Fitting an antibody to an acyl carrier protein

The site on this acyl carrier protein from Bacillales posed a mixed chemical problem. Oily side chains lay among acidic and small polar residues on its helices and loops, so an antibody had to cover hydrophobic surface without leaving polar groups buried and unpaired.

Target sequence: MSTLEAYNMAFRNGLELEDDVVLEEMKLGESTEWDSIGHMTLIAEIEDAFDVYIDSDEMTEFHSYQSGIALLQRLGVDIQS

Starting antibody Fv: VH: EVKLLESGPGLVQPSQTLSLTCTVSGFSLTDYLVSWVRQPPGKGLEWIAAISSGGIKGYNSALKSRLSINRDTSKSQVFLKMNSLQTEDTAIYFCTRSYGLDPFSYWGPGTMVTVSS VL: DIQMTQSPPSLSASLGDKVTITCQASQDVSDFVAWYQQKPGKAPRQLIRYGDELALGTPSRFSGSGSGRDFSFSISNVASEDIASYYCLQGLFGFTFGAGTKLEIK

Computed backbone of the complex, before any changes:
């Protein structure tokens, strides 16, 4: 499983998304599936999938599909297809 | 019209299990997050549990070991169970609706739960 | 867990005053703070969402500001109908209410 596939799986599992949801368009505060409880679960799924710790300031940096990838790369996880 | 209505037992004894139902109308549970919030007499508001539009469950960490939230989307109902009741659990229990990150914009009138021997 | 430290716990104001209530989050919550008014015996009513946005039907004399960790809520031109308790809420990582502020009119 590629790191991109693992990221996408963690994203879908964390927010309990249907298969037809376009992940690249998901944004915190705009996508209704990405609510407060979903944000907690998504962060936990990402931490488990990549064995990283996302601290309190970093949790707000993770506000879109793209910013999640950028955050992981900064934490030393290279997201690739 | 959006409505939420709580129902519960009123009076329960310590150590018993509380069962609450929130019946909603005017919206689908699959589109909105529903929470339970309680307020002990003369005290502040405390969030206790939520179930998201996708069915993800969240709990107040101090209460999590005693709580269970579930829903029946076809009946437009959200359920809360709380085990091992104590007198400190006496409160008005509200259900409330959130949309995305717009929290608690609609509230039920609340139902009083008294935990007493 | 996120703490929301709300102050003061109570306020006494004269009609026409401006009052300010503050909340401090224990960590960055961006602008995902809302403010609620609760009159005795009633369910709470949302007045402010996203830190500074008036909820539908909120009079313009109510205002909110802040982002990150420090948030303020103000009532300009306090009126007798403003007698209530006021609560902040963070809604980004689960939900946490402040302890509340009781407003009285002297």
């Amino acid at each position: 499983m590629s790191t991109l596939e693992a990221y996408n799986m963690a994203f879908r599992n964390g927010l309990e998304l249907e298969d037809d949801v376009v992940l690249e368009e998901m944004k915190l505060g705009e996508s209704t599936e990405w609510d407060s409880i979903g944000h907690m679960t998504l962060i936990a799924e990402i931490e488990d999938a990549f064995d990283v710790y996302i601290d309190s300031d970093e949790m707000t940096e993770f506000h879109s599909y793209q910013s999640g990838i950028a955050l992981l790369q900064r934490l030393g996880v290279d997201i690739q297809s | 019209e959006v409505k939420l209505l709580e129902s519960g037992p009123g009076l329960v004894q310590p150590s018993q299990t509380l069962s609450l139902t929130c019946t909603v109308s005017g919206f689908s549970l699959t589109d909105y997050l529903v929470s339970w919030v309680r307020q002990p007499p003369g005290k502040g508001l405390e969030w206790i549990a939520a179930i998201s539009s996708g069915g993800i469950k969240g709990y107040n960490s101090a209460l999590k070991s005693r709580l269970s939230i579930n829903r029946d989307t076809s009946k437009s109902q959200v359920f809360l169970k709380m085990n091992s009741l104590q007198t400190e659990d006496t409160a008005i229990y509200f259900c409330t609706r959130s949309y995305g990150l717009d929290p608690f914009s609609y509230w039920g009138p609340g139902t009083m739960v008294t935990v007493s021997s | 867990d996120i703490q929301m430290t709300q102050s003061p716990p109570s306020l006494s104001a004269s009609l026409g005053d401006k009052v300010t209530i503050t909340c401090q989050a224990s960590q960055d919550v961006s602008d995902f703070v809302a403010w609620y008014q609760q009159k005795p015996g009633k369910a709470p009513r949302q007045l402010i969402r996203y830190g500074d946005e008036l909820a539908l039907g909120t009079p313009s004399r109510f205002s909110g500001s802040g982002s990150g960790r420090d948030f303020s809520f103000s009532i300009s031109n306090v009126a007798s109908e403003d007698i209530a308790s006021y609560y902040c809420l963070q809604g980004l990582f689960g939900f946490t209410f402040g302890a509340g502020t009781k407003l009285e009119i002297k």

All structures and binding outcomes here were computed, and none was measured. Numbering runs sequentially along each chain, and residues without a heavy-chain or light-chain label belong to the target.

In the starting model, heavy-chain Leu33, Trp47, Ala50 and Ile56 gathered around the target's Ile37, while light-chain CDR3 formed backbone hydrogen bonds to Ser36. Each mutant was built from and compared with the template, meaning the best design up to that point.

The first mutant changed light-chain phenylalanine 32 to tyrosine, at a CDR1 position that lay against Gly29. Predicted binding went up, and this mutant became the template. The tyrosine rested against the same glycine, and its hydroxyl made no evident hydrogen bond to the target, so the contacts did not explain the gain.

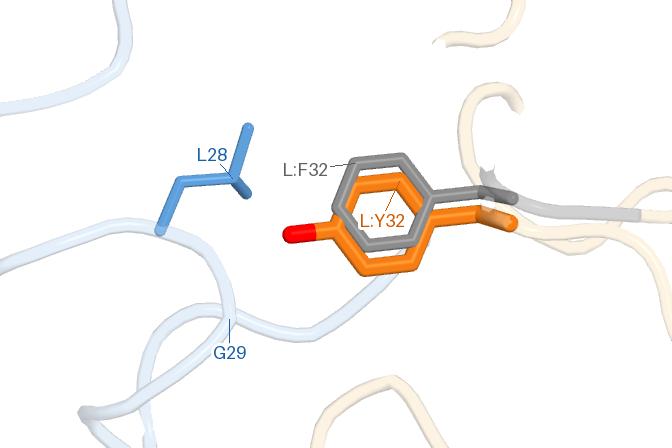
Light-chain phenylalanine 32 to tyrosine near Leu28 and Gly29, with the old side chain gray, the new one orange and target residues blue. Dashes in these pictures mark polar contacts in a single prediction; the text goes by what most predictions agree on, which may be fewer bonds.

Next came heavy-chain isoleucine 56 to leucine with light-chain leucine 92 to phenylalanine. The isoleucine, in CDR2, had touched Leu15, Glu16, Ile37 and Thr41, and the CDR3 leucine had met Leu28 and His39. Modelled binding improved relative to the template, and both substitutions were carried forward. Heavy-chain Leu56 kept only Leu15 and Glu16, but light-chain Phe92 extended its reach to Met59 and Thr60. Beside it, light-chain Phe93 gained contact with Ile43 and a backbone hydrogen bond to Ser36. The larger ring plausibly covered more helical surface, although neither substitution was tested alone.

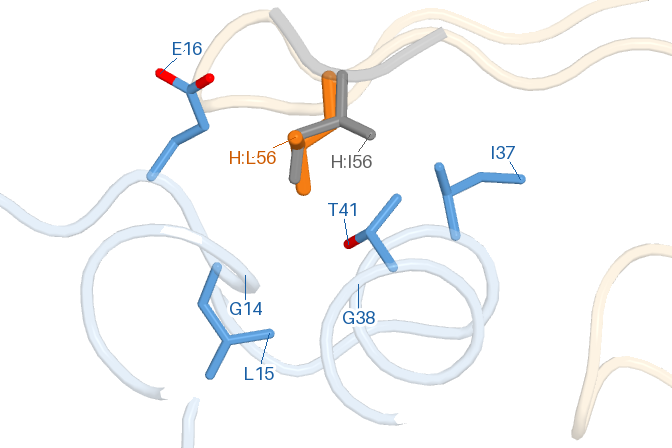
Heavy-chain isoleucine 56 to leucine, with Leu15, Glu16, Ile37 and Thr41.

Heavy-chain leucine 56 to asparagine was then paired with light-chain phenylalanine 95 to tyrosine. The leucine had lain against Leu15 and Glu16, and the CDR3 ring against Ser36 and Ile37. The predicted outcome was a wash, so the template stayed. The asparagine gave up Leu15 but hydrogen-bonded to Thr41 and the Gly14 backbone, while the tyrosine kept both of its position's partners. Polar bonding may have compensated for lost hydrophobic contact.

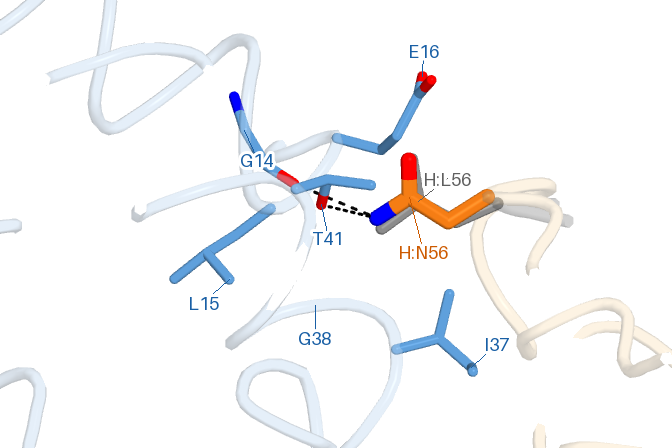
Heavy-chain leucine 56 to asparagine, with Gly14, Leu15, Glu16 and Thr41.

Another mutant combined heavy-chain glycine 100 to serine with light-chain phenylalanine 93 to glutamine. The CDR3 glycine had only grazed Thr32 and Asp35, whereas the phenylalanine had covered His39, Met40, Ile43 and Met59. With both introduced, the computed verdict was impaired binding. The serine gained a hydrogen bond to the Gly29 backbone, but the glutamine lost Ile43 and the backbone bond to Ser36, and light-chain Phe92 left Leu28. An amide was probably a poor cover for this largely oily patch.

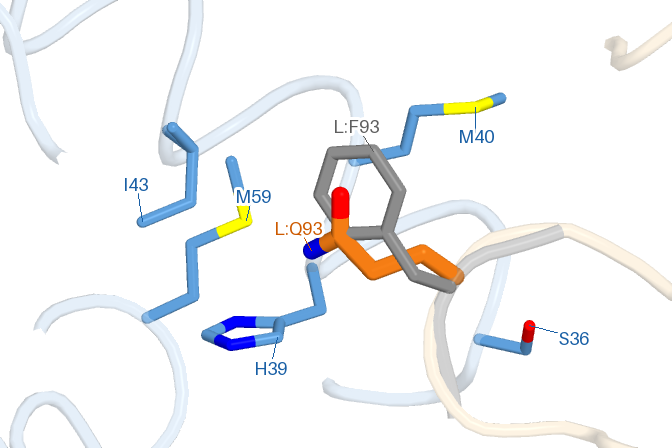
Light-chain phenylalanine 93 to glutamine, with His39, Met40, Ile43 and Met59.

Light-chain glycine 94 to proline altered a CDR3 residue whose backbone had hydrogen-bonded to Ser36. Predicted binding went down. The proline held no lasting target contact, and heavy-chain Trp47 and Ala50 lost Ile37, despite new heavy-chain bonds to the backbones of Glu30 and Thr32. Proline lacks an amide hydrogen and restricts the backbone, either of which could have disturbed the fit around Ser36.

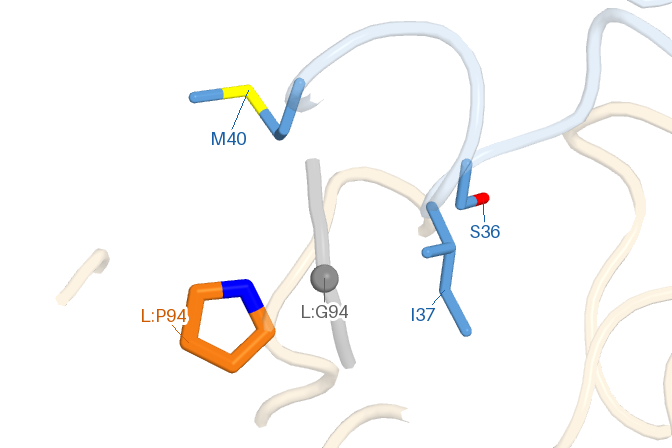
Light-chain glycine 94 to proline, with Ser36, Ile37 and Met40.

Heavy-chain glycine 58 to proline changed a CDR2 residue that had just brushed Ile37. Modelled binding weakened sharply relative to the template. The proline and heavy-chain Leu56 now contacted Ile37, but heavy-chain Trp47 and Ala50 no longer did, and the Leu15 contact disappeared. The rigid ring seemed to have displaced Ile37 from its pocket, showing how a new contact can come at the expense of existing ones.

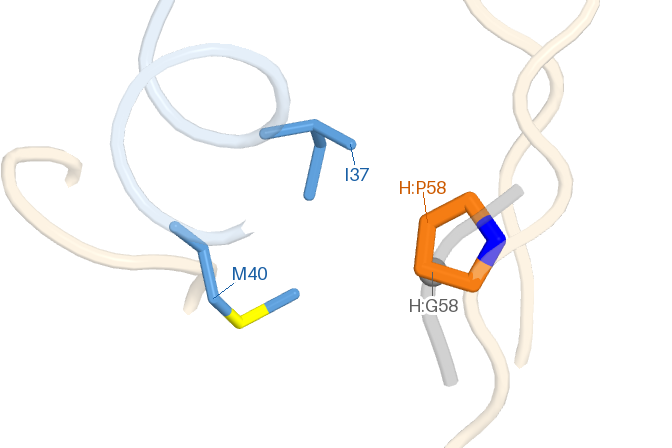
Heavy-chain glycine 58 to proline, with Ile37 and Met40.

Heavy-chain lysine 57 to threonine came with light-chain phenylalanine 93 to proline. The CDR2 lysine had scarcely reached Ile37, while the phenylalanine had bonded to Ser36 through its backbone and spanned His39, Met40, Ile43 and Met59. The predicted outcome was a large loss. The threonine remained peripheral, but the proline kept only Met59. Contacts shifted elsewhere too, with heavy-chain Trp47 losing Ile37 and light-chain Asp28 losing Thr60. Removing the aromatic ring and the backbone bond together was the likelier cause.

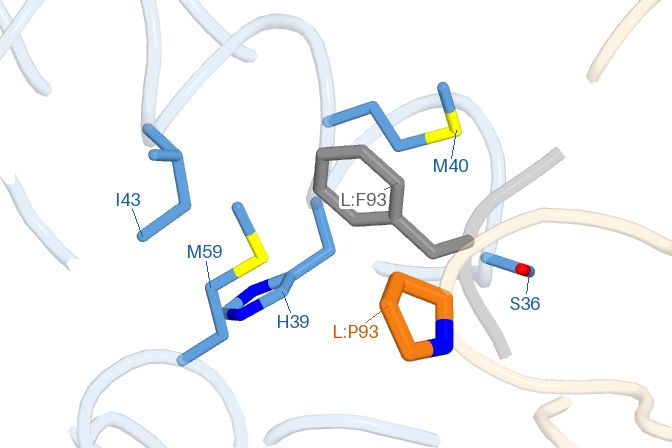
Light-chain phenylalanine 93 to proline, with Ser36, His39, Met40, Ile43 and Met59.

The next mutant carried light-chain tyrosine 32 to arginine and light-chain phenylalanine 95 to tyrosine. In the template, the former position only skimmed Leu28 and Gly29, and the latter touched Ser36 and Ile37. The computed verdict was weaker binding. Both positions kept their contacts, but light-chain Phe92 lost Leu28. The arginine found no acidic partner and was the more suspect substitution, since light-chain Tyr95 had already appeared in a neutral pair.

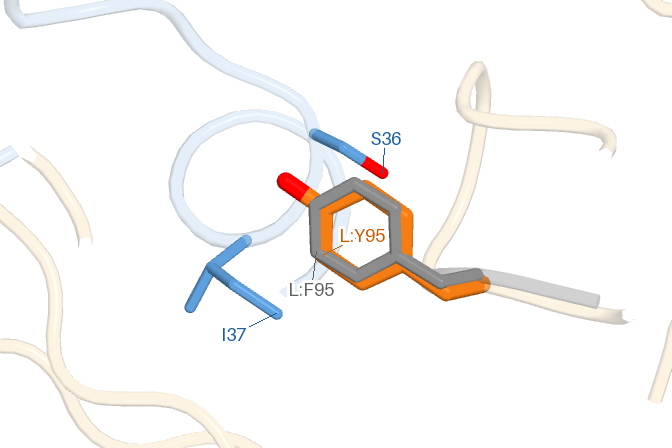
Light-chain phenylalanine 95 to tyrosine, with Ser36 and Ile37.

Heavy-chain leucine 101 to methionine was combined with light-chain tyrosine 32 to phenylalanine, which restored the starting residue. The CDR3 leucine had contacted Leu28, Gly29, Asp35 and Ser36, and the tyrosine had lightly touched the first two. Predicted binding rose, and the pair entered the template. The methionine kept all four partners, the phenylalanine settled against Leu28 and Gly29, and heavy-chain Leu56 picked up Thr41. A flexible methionine may have let its aromatic neighbor fit more closely. Because tyrosine had been favored earlier, the preference at light-chain position 32 might have depended on its surroundings.

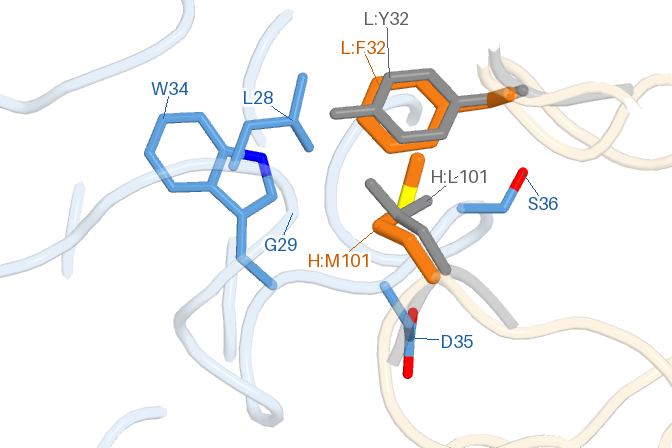
Heavy-chain leucine 101 to methionine and light-chain tyrosine 32 to phenylalanine, with Leu28, Gly29, Asp35 and Ser36.

Light-chain tyrosine 50 to threonine accompanied light-chain phenylalanine 93 to tryptophan. The CDR2 tyrosine had made glancing contact with Gly29, and the phenylalanine had covered His39, Met40, Ile43 and Met59. Modelled binding was essentially unchanged, and the template was retained. The threonine had no persistent target contact, while the tryptophan preserved all four partners and the backbone bond to Ser36. Unlike glutamine or proline, another large aromatic apparently could do this job.

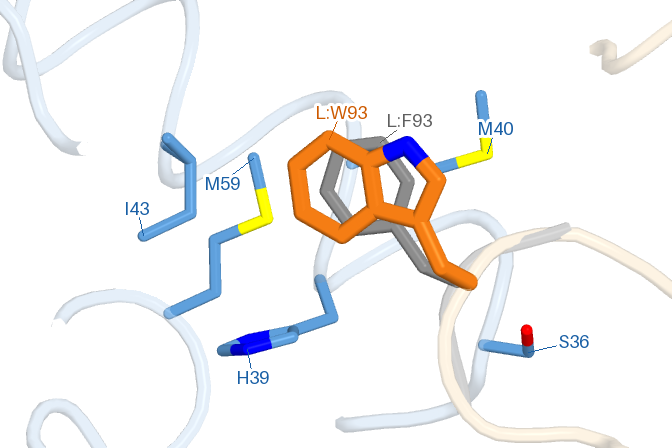
Light-chain phenylalanine 93 to tryptophan, with Ser36, His39, Met40, Ile43 and Met59.

Heavy-chain glycine 54 to asparagine was tried with light-chain phenylalanine 95 to valine. The CDR2 glycine had sat at the edge of Glu16, and the ring against Ser36 and Ile37. The predicted result was a steep loss. The asparagine reached Glu33 and bonded to the Leu15 backbone, but the valine lost Ile37 and hardly met Ser36. Light-chain Gly91 and Phe93 also lost their bonds to Ser36, suggesting that the ring had braced the loop in a way valine could not.

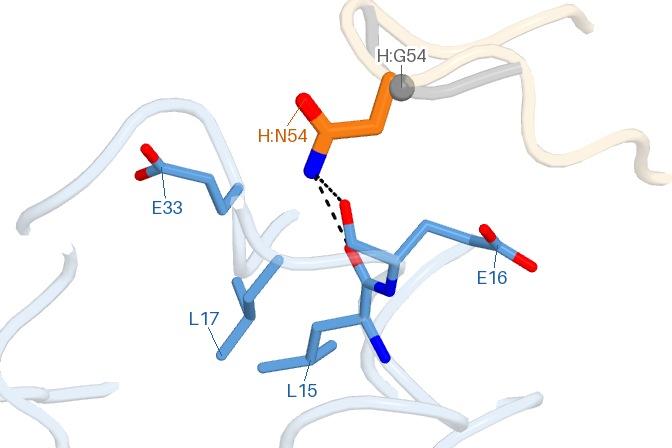
Heavy-chain glycine 54 to asparagine, with Leu15, Glu16 and Glu33.

Heavy-chain tyrosine 99 to tryptophan was joined by light-chain valine 29 to arginine. The CDR3 tyrosine had rested against Thr32, while the CDR1 valine had no regular target partner. The computed verdict was severe impairment. The tryptophan spread across Glu30, Ser31 and Thr32, the arginine merely approached Ser56, and light-chain Phe32 lost Gly29. These contacts did not account for so large a drop, though arginine might have disrupted the packing within its own loop.

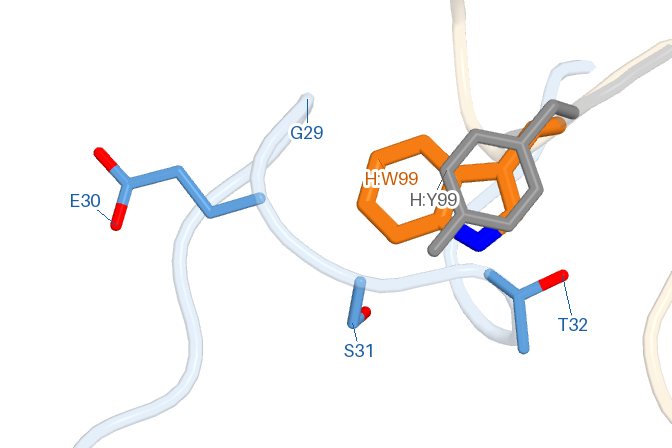
Heavy-chain tyrosine 99 to tryptophan, with Glu30, Ser31 and Thr32.

Heavy-chain leucine 33 to proline replaced a CDR1 side chain that had contacted Asp35 and Ile37. Predicted binding fell. The proline lost Ile37 and kept only a faint contact with Asp35, while light-chain Phe93 lost its bond to Ser36. Proline was probably too short to line this side of the Ile37 pocket.

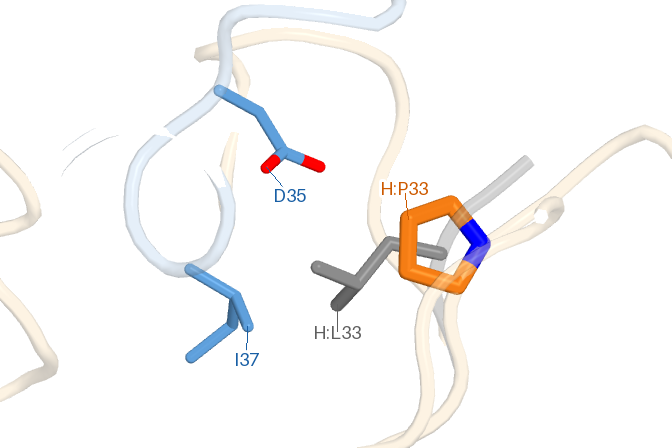
Heavy-chain leucine 33 to proline, with Asp35 and Ile37.

Heavy-chain tyrosine 99 to valine was paired with light-chain glycine 94 to serine, at positions that had respectively touched Thr32 and hydrogen-bonded to Ser36. Modelled binding weakened against the template. The valine largely withdrew from Thr32, and the serine only skirted Ser36, Ile37 and Met40. Light-chain positions 93 and 94 both lost their bonds to Ser36. Together with the earlier proline at light-chain position 94, this suggested a need for glycine there, although the valine may have contributed.

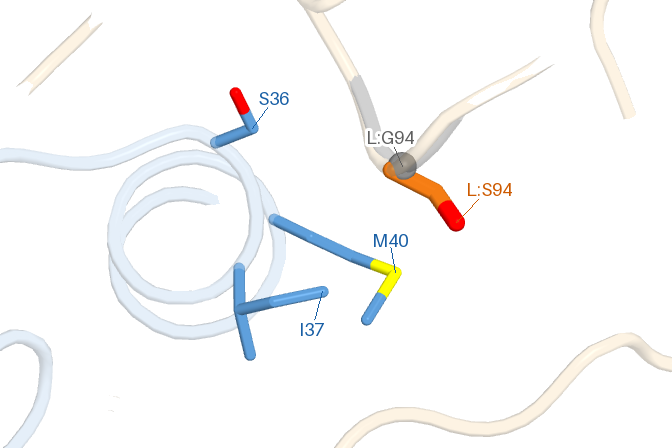
Light-chain glycine 94 to serine, with Ser36, Ile37 and Met40.

Heavy-chain alanine 50 to lysine changed a small CDR2 residue that had lain directly against Ile37. The predicted outcome was a large loss. The complex could not be modelled reliably, so no new contacts could be assigned. A long, charged side chain presumably fitted badly into a tight hydrophobic pocket.

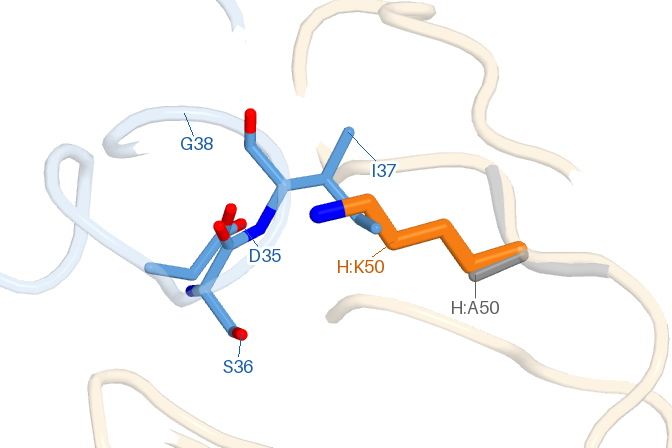
Heavy-chain alanine 50 to lysine, laid onto the template's pose, with Asp35, Ser36, Ile37 and Gly38.

The best design overall carried heavy-chain isoleucine 56 to leucine, heavy-chain leucine 101 to methionine and light-chain leucine 92 to phenylalanine, with light-chain position 32 back at phenylalanine. It was predicted to bind far better than the starting antibody, and its interface was modelled with confidence.

Final design: VH: EVKLLESGPGLVQPSQTLSLTCTVSGFSLTDYLVSWVRQPPGKGLEWIAAISSGGLKGYNSALKSRLSINRDTSKSQVFLKMNSLQTEDTAIYFCTRSYGMDPFSYWGPGTMVTVSS VL: DIQMTQSPPSLSASLGDKVTITCQASQDVSDFVAWYQQKPGKAPRQLIRYGDELALGTPSRFSGSGSGRDFSFSISNVASEDIASYYCLQGFFGFTFGAGTKLEIK

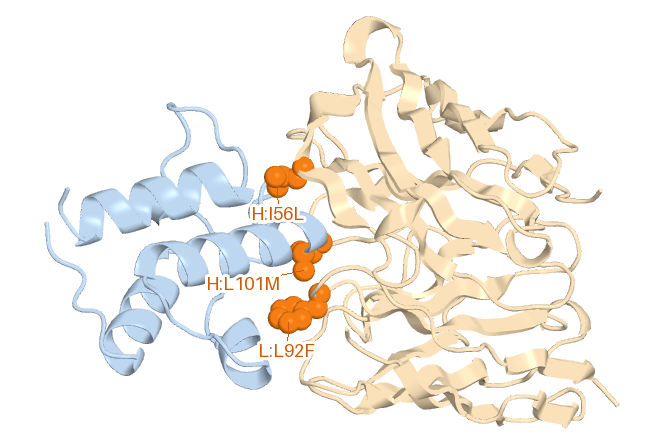
The whole final complex, with the target pale blue, the antibody pale orange and side chains that differ from the start as orange spheres.

The predictions favored an interface centered on the target's Ser36 and Ile37. Ser36 was held by the backbone of light-chain residues 91 to 94, with glycine preferred at the last of these. Ile37 suited a hydrophobic pocket of heavy-chain Leu33, Trp47 and a small Ala50, completed by an aromatic at light-chain position 95. Large rings at light-chain positions 92 and 93 covered the helical surface around His39 and Met59, while heavy-chain Met101 and light-chain Phe32 covered Leu28 and Gly29. Heavy-chain position 56 appeared to accept either leucine or a hydrogen-bonding asparagine.

The models argued against prolines in or beside the contact loops, charge in the Ile37 pocket, and small or polar non-aromatic replacements for the central rings. Extra contacts at the rim were not predicted to rescue any mutant that loosened the hold on Ser36 or Ile37.